Side-chain replacements in a minibinder against a mycobacterial glutaredoxin

The target was glutaredoxin from Mycobacteriaceae.

Target sequence: MITAMLYMQPGCIESVSAAAVLAEHRVPFLTQDVRTSEDAAVEVVDWYRTDRPDDVPATPVVVLLGGEVCFGAMQLHAHLSGLGEMTEAVAA

Starting binder sequence: HRLLRERRLMKKKAEFLGMADFLASMIESAAEMMEEEGIEDEDLEEELESIANELESLMEEYEEAGDDEDRVAELINEAYGINGELIAFLNELL

Predicted starting complex, target first:
């Protein structure tokens, strides 16, 4: 089941890193190429205007099934690692 | 109200540690890539070492920040700066 949408630019290091992070955490995802989809590019800008109004819109942006939006591979990794820690603490 | 502040602080700390882990992994990957490709450029090696030293300094500042939520937020912003330097470095390398 697909649980994430990755807005990206193919061949961009930041975007490739986000895809690698999703794969590392076993998050099945679909991609939107913002270079070829104006709707995808608009969504990236809209996400920034909502959550990061002081920042220049950029890819990658990852929207998770639960509604969380991560800006960049680093924040995505931090978020997914935090979820893993929460699950591990409960299991322990 | 106090509980909400404590949860917010813990979330920021977890976020910072995840960011630092990501940066450390990327720096290590960059070093491994340089070895695999046979890249022996002193300037590039010094630049990567400088980025690694910035991360070490950032971790030291994090340990000193304790429960200072504003300070942790500043360190999160600095992690984004280091990430930008690392991405620029990787673009030169690749």
């Amino acid at each position: 089941m697909i649980t994430a949408m990755l807005y990206m630019q193919p061949g961009c290091i930041e975007s490739v890193s986000a895809a690698a992070v999703l794969a590392e955490h076993r998050v099945p995802f679909l991609t939107q190429d913002v270079r070829t989809s104006e709707d995808a590019a608009v969504e990236v800008v809209d996400w920034y205007r909502t959550d990061r109004p002081d920042d220049v819109p950029a890819t990658p942006v990852v929207v998770l099934l639960g509604g969380e939006v991560c800006f960049g591979a680093m924040q995505l990794h931090a978020h997914l690692s935090g979820l893993g820690e929460m699950t591990e603490a409960v299991a322990a | 109200h106090r509980l909400l502040r404590e949860r917010r602080l813990m979330k920021k700390k977890a976020e910072f540690l995840g960011m630092a882990d990501f940066l450390a992994s990327m720096i290590e990957s960059a070093a491994e890539m340089m070895e695999e490709e046979g890249i022996e450029d002193e300037d590039l090696e010094e630049e990567l070492e400088s980025i690694a030293n910035e991360l070490e300094s950032l971790m030291e500042e994090y340990e000193e920040a304790g429960d200072d939520e504003d300070r942790v937020a500043e360190l999160i912003n600095e992690a984004y700066g280091i990430n930008g330097e690392l991405i620029a470095f990787l673009n030169e390398l690749l």

All structures and outcomes described here were computed from models of the binding interface, and none was measured.

1. The binder replacements Y80E/I87M strengthened predicted binding, and the variant became the parent, the design on which further changes were made. In helix 3, Y80 had hydrogen-bonded to target R52; E80 formed a salt bridge with it and still lay against target M74. M87 rested on target E14, as isoleucine had. The new charge pair was a plausible source of the gain, although the replacements were not tested separately.

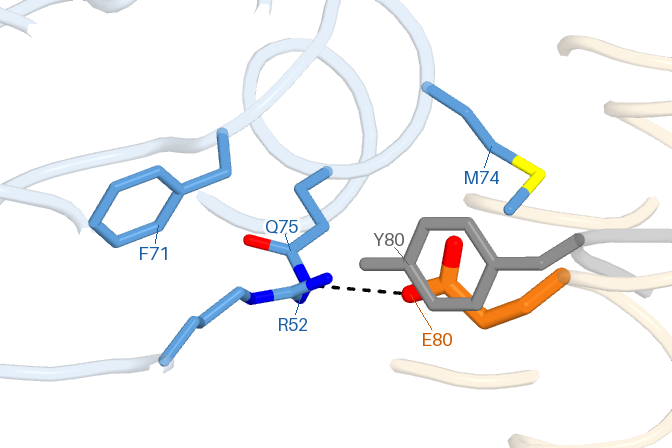
Y80E beside target R52, M74 and Q75, with the old side chain in gray, the new one in orange and target residues in blue. In every panel, a dashed line is a polar contact in that particular model; some don't hold up in repeat predictions, and the text doesn't count them.

2. N91V ranked far lower than the parent and was discarded. N91, late in helix 3, had only grazed target I13, yet with valine there the binder could not be placed reliably on the target. So slight a contact did not explain the loss, though the modest helix propensity of β-branched valine may have contributed.

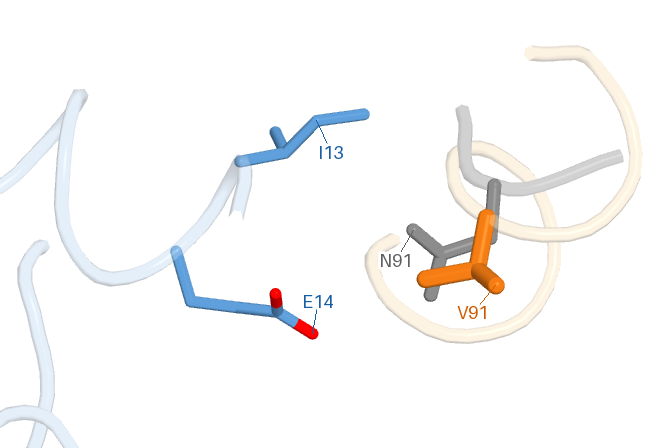
N91V with target I13 and E14.

3. F22Y/L23R/L94F was predicted to destabilize the complex greatly, and no dependable binding arrangement emerged. In the parent's helix 1, F22 lay against target A73, M74 and H77, and L23 against M74, while the terminal L94 met target I13. A hydroxyl or a charge may have been costly in the largely nonpolar packing around M74.

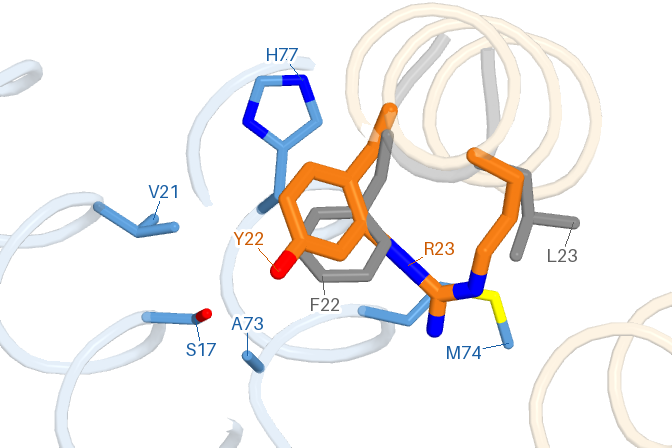
F22Y and L23R, overlaid on the parent's pose, with target A73, M74 and H77.

4. E15Y ranked higher and was carried forward. Glutamate at this helix 1 position had scarcely reached target A78, whereas tyrosine packed against it. An aromatic ring probably covered the alanine methyl group better than a carboxylate could. The gain came even though binder E80 lost its salt bridge to target R52.

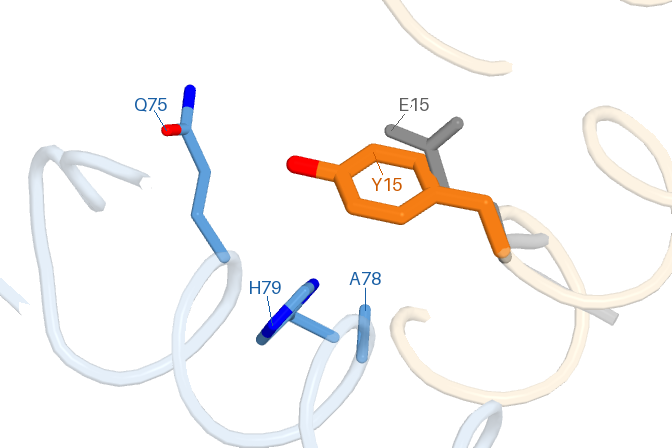
E15Y near target Q75, A78 and H79.

5. With M19I/D21R/F22L, predicted binding was much weaker. The parent's M19 had touched target M74, D21 had hydrogen-bonded to target H77, and F22 had spanned target A73, M74 and H77. The variant gave no trustworthy model of the complex. Branching at 19, charge reversal at 21 and loss of the ring at 22 were all possible causes.

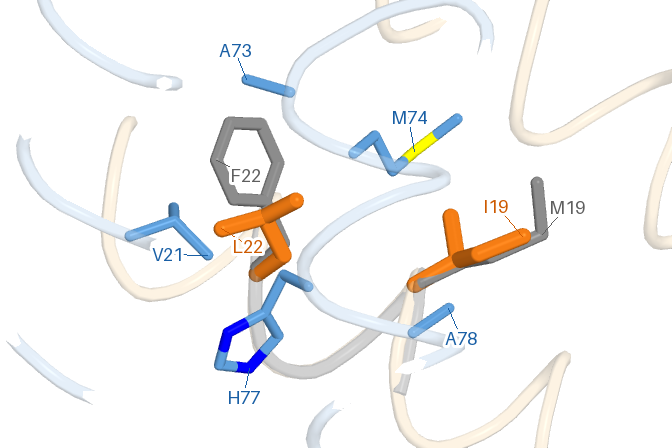
F22L and M19I, superimposed on the parent's pose, with target A73, M74, H77 and A78.

6. D21A/N91L also ranked far lower, and its position on the target was uncertain. Alanine could not supply the hydrogen bond that D21 had made to target H77, which offered one explanation. However, the variant also removed binder N91, whose replacement alone had been damaging in variant 2, so the loss could not be assigned to D21A.

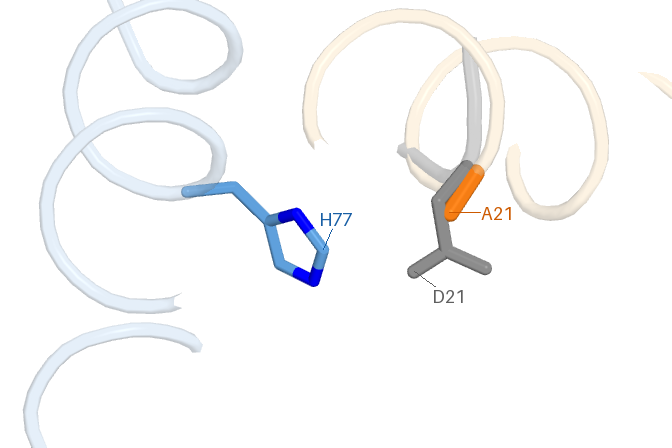
D21A opposite target H77.

7. L94F alone left predicted binding essentially unchanged, and the parent was retained. Phenylalanine leaned on target I13 just as leucine had, so extra nonpolar bulk at the binder's end apparently added nothing. This suggested that the loss in variant 3 had come from its helix 1 replacements.

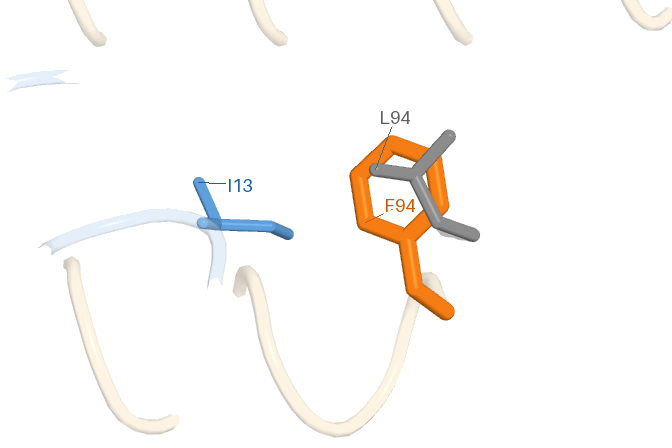
L94F next to target I13.

8. E80R was predicted to destabilize the complex severely. In the parent, E80 lay against target M74 and hydrogen-bonded to target Q75; with arginine, no reliable binding mode was found. Although the salt bridge to target R52 had already gone, a long cationic side chain near that arginine may have been repelled, or may have fitted poorly beside Q75.

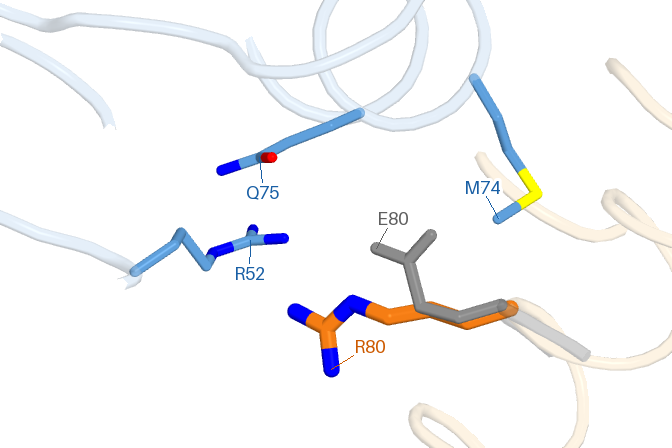
E80R with target R52, M74 and Q75.

9. M19Y/F22Y/L23V gave far weaker predicted binding and no well-defined complex. All three original side chains had converged on target M74. Enlarging two and shortening the third probably distorted the surface that received this methionine, though their separate effects remained unknown.

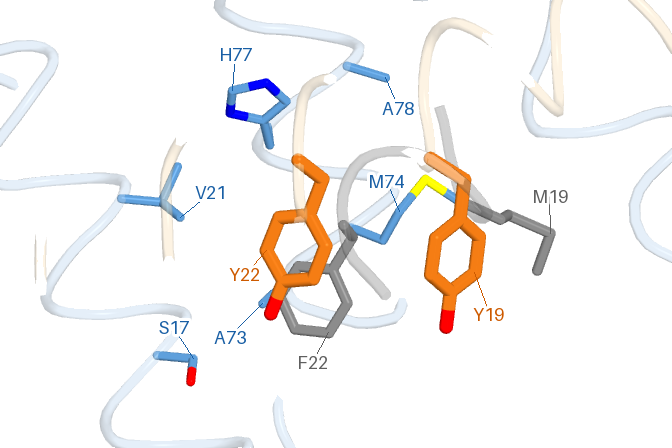
F22Y and M19Y among target A73, M74, H77 and A78.

10. L94Q was predicted to stabilize the complex and entered the parent. Glutamine preserved the contact with target I13 and added a hydrogen bond to the backbone of G11, in a target loop. Its methylene groups could evidently serve for packing while its amide reached a polar partner, which neither leucine nor phenylalanine could do. Elsewhere, binder F22 gained contact with target V21.

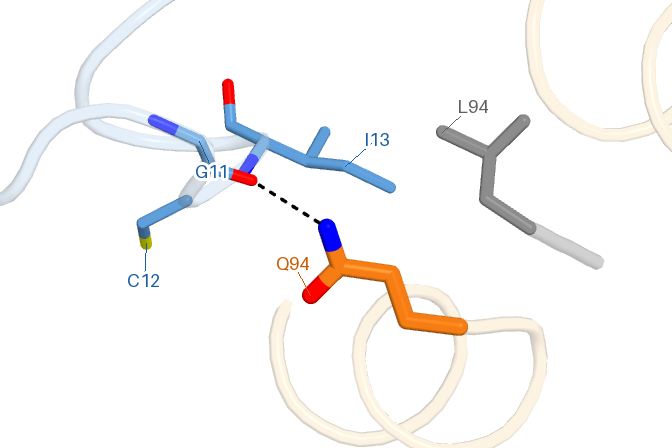
L94Q alongside target G11, C12 and I13.

11. L23F ranked far below the new parent. Leucine had fitted against target M74, but the phenylalanine variant could not be positioned with confidence. Since both residues are hydrophobic, the result pointed to shape: a larger, rigid ring probably lacked room there.

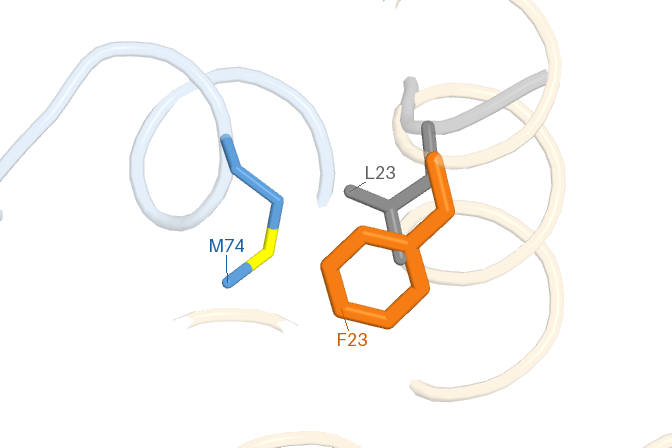
L23F beside target M74.

12. Predicted binding weakened sharply with G18F/M26L, which yielded no credible bound arrangement. In helix 1, G18 had only brushed target H77, A78 and S81, and M26 had been at the edge of target I13 and S17. A glycine with little contact may still matter by letting two helices approach closely, and a ring could have obstructed that approach. A contribution from M26L could not be excluded.

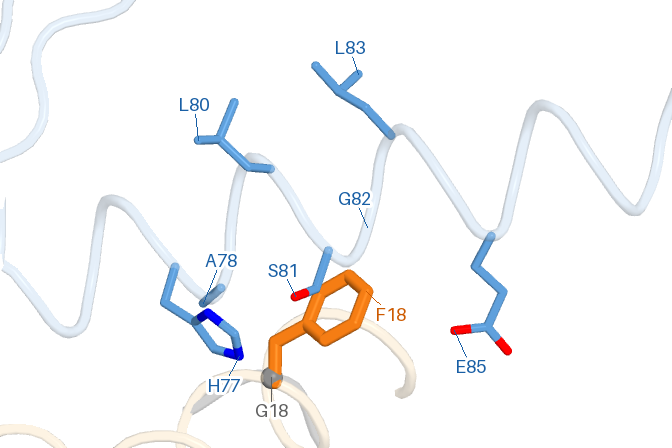
G18F, overlaid on the parent's pose, with target H77, A78, S81 and G82.

13. M26A/Q94A ranked lower and was not kept. A94 lost the hydrogen bond to the target G11 backbone and most of the contact with target I13, while A26 gave up methionine's marginal contacts with target I13 and S17. Both alanines seemed too short to reach their partners.

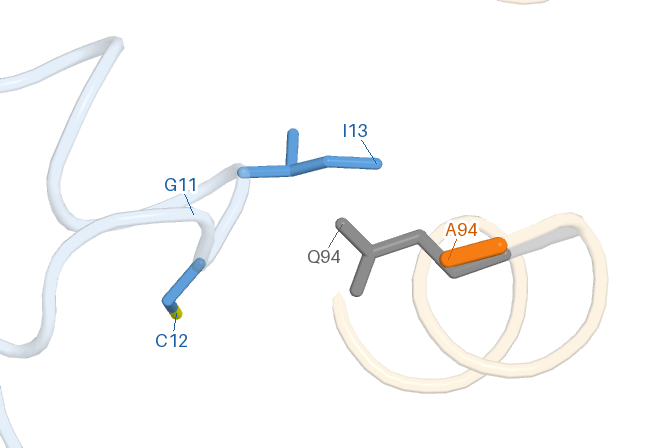
Q94A with target G11, C12 and I13.

14. Y15L/F22Y made predicted binding much weaker. Y15 had covered target A78 and H79, whereas leucine hardly reached A78. Y22 remained against target A73, M74 and H77 but lost V21, and binder K11 no longer met target M86. Reduced packing at either replaced site could have accounted for the decline.

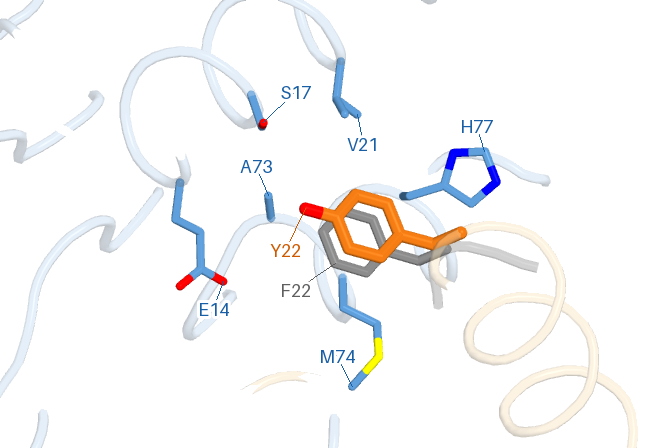
F22Y amid target V21, A73, M74 and H77.

15. Y15E/E80Q/M87I was predicted to be strongly destabilizing, and its binding geometry was unresolved. It removed the ring that lay on target A78 and H79, neutralized the carboxylate beside target Q75, and restored isoleucine opposite target E14. Reversing the favorable E15Y probably contributed, but the other replacements may have mattered too.

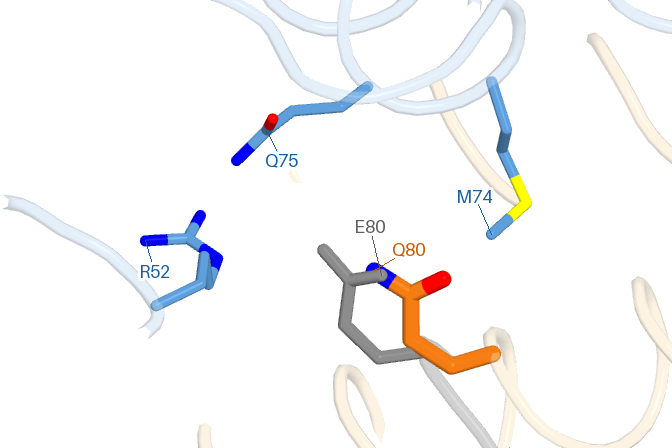
E80Q near target R52, M74 and Q75.

16. M19A/S25R strengthened predicted binding and became the parent. S25, in helix 1, had made no lasting target contact, whereas the longer, positive arginine formed a salt bridge with target E24. A19 still touched target M74, and binder A79 now met that methionine too. The gain may have come from the charge pair, from closer seating around M74, or from both.

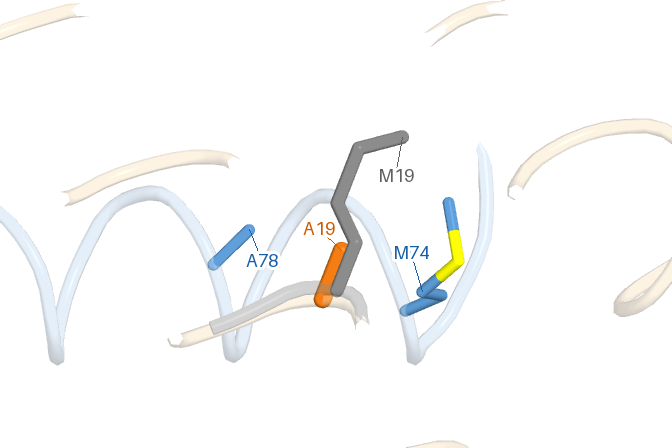
M19A with target M74 and A78.

17. R7F/G18E/F22W ranked far lower. R7, early in helix 1, had only skimmed target A91, while F7 packed against target M86 and V90. E18 hydrogen-bonded to target H77 and touched A78 and S81, but brought its charge close to target E85. W22 kept target A73, M74 and H77 while losing S17 and V21, and binder D21 lost its hydrogen bond to H77. Repulsion and the disturbed contacts apparently outweighed the new ones.

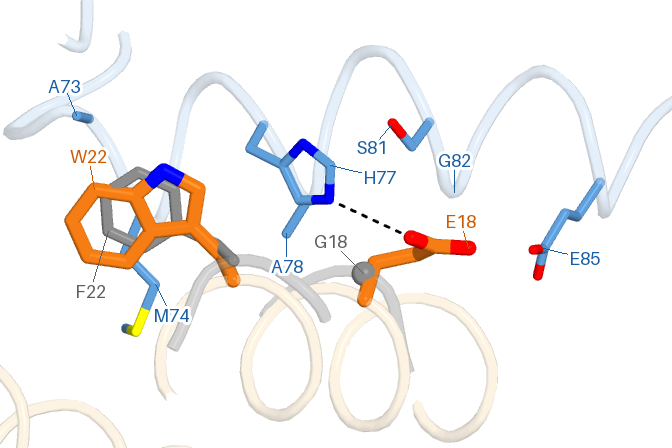
F22W and G18E with target M74, H77, S81 and E85.

18. S29L/E54R/E61A ranked higher and was adopted. In helix 1, L29 lightly touched target I13, where serine had made no persistent contact, and binder M26 settled against target S17. Positions 54 and 61, in helix 2, had no steady target contact before or after. Improved packing was a possible cause, but removing two glutamates also changed the binder's net charge, and the effects could not be separated.

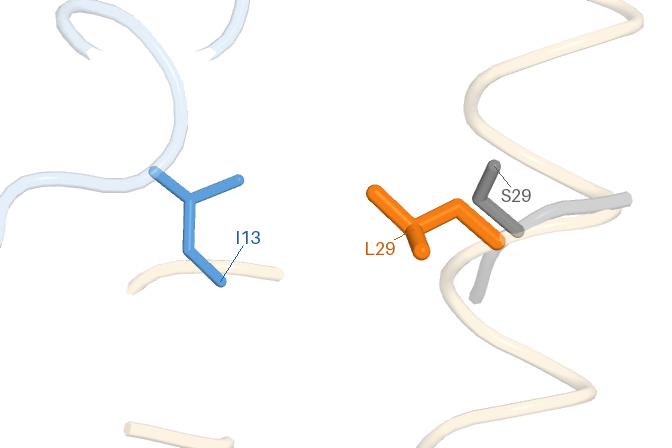
S29L near target I13.

19. Y15D/M26L/E80Q greatly weakened predicted binding and left no convincing model of the complex, so the parent stood. Y15 had rested on target A78 and H79, M26 on target S17, and E80 on target M74 with a hydrogen bond to Q75. Aspartate was probably a poor substitute for the ring, in keeping with variant 4. M26L and E80Q had each appeared in an earlier low-ranking variant, but never alone.

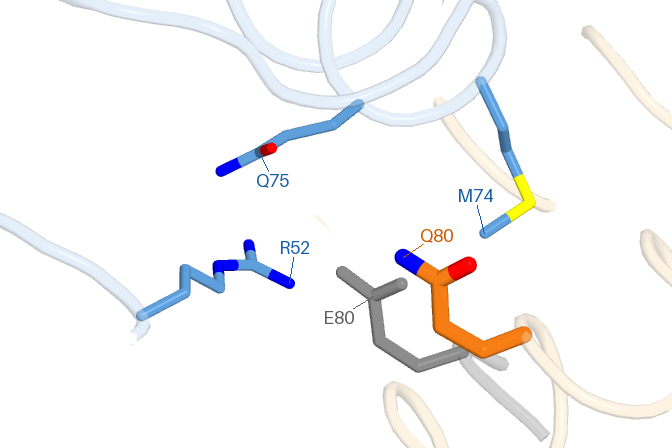
E80Q beside target R52, M74 and Q75.

The best design was variant 18, which ranked far higher than the starting binder and gave a confidently predicted interface. It carried E15Y/M19A/S25R/S29L/E54R/E61A/Y80E/I87M/L94Q.

Final binder sequence: HRLLRERRLMKKKAYFLGAADFLARMIELAAEMMEEEGIEDEDLEEELESIANRLESLMEAYEEAGDDEDRVAELINEAEGINGELMAFLNELQ

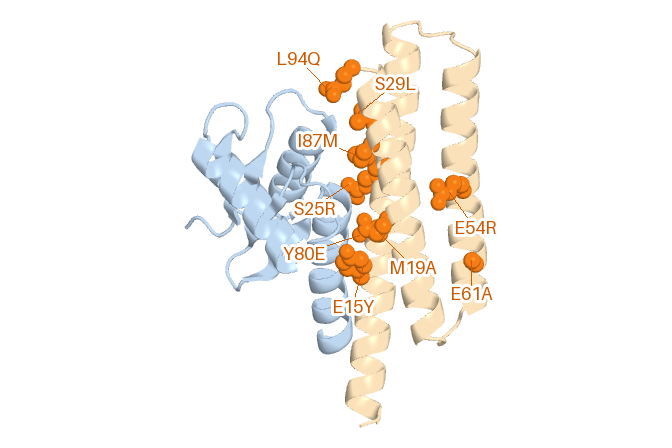
The whole final complex, with the target in pale blue, the binder in pale orange and side chains that differ from the start as orange spheres.

The predictions favored a binder that fitted closely around target M74, using A19, F22 and L23 from helix 1 and A79, E80 and N83 from helix 3. Alanine sufficed at 19, leucine suited 23, and phenylalanine at 22 also reached target V21, A73 and H77. Tyrosine was preferred at 15, over target A78 and H79. Nonpolar binder residues extended the interface in both directions: M10 met target M86 and A89, A14 met target E85, M26 met target S17, M87 met target E14, and M33 and L90 met target I13.

Around this packing, the favored design matched polar side chains to particular partners: aspartate at 21 for target H77, arginine at 25 for target E24, glutamate at 80 for target Q75 near R52, and glutamine at 94 for the target G11 backbone. The clearest things to avoid, each tested alone, were phenylalanine at binder position 23, arginine at 80 and valine at 91. Evidence from combined replacements was less direct, but the predictions also favored keeping G18, D21, F22 and M26, and leaving the charge on E80.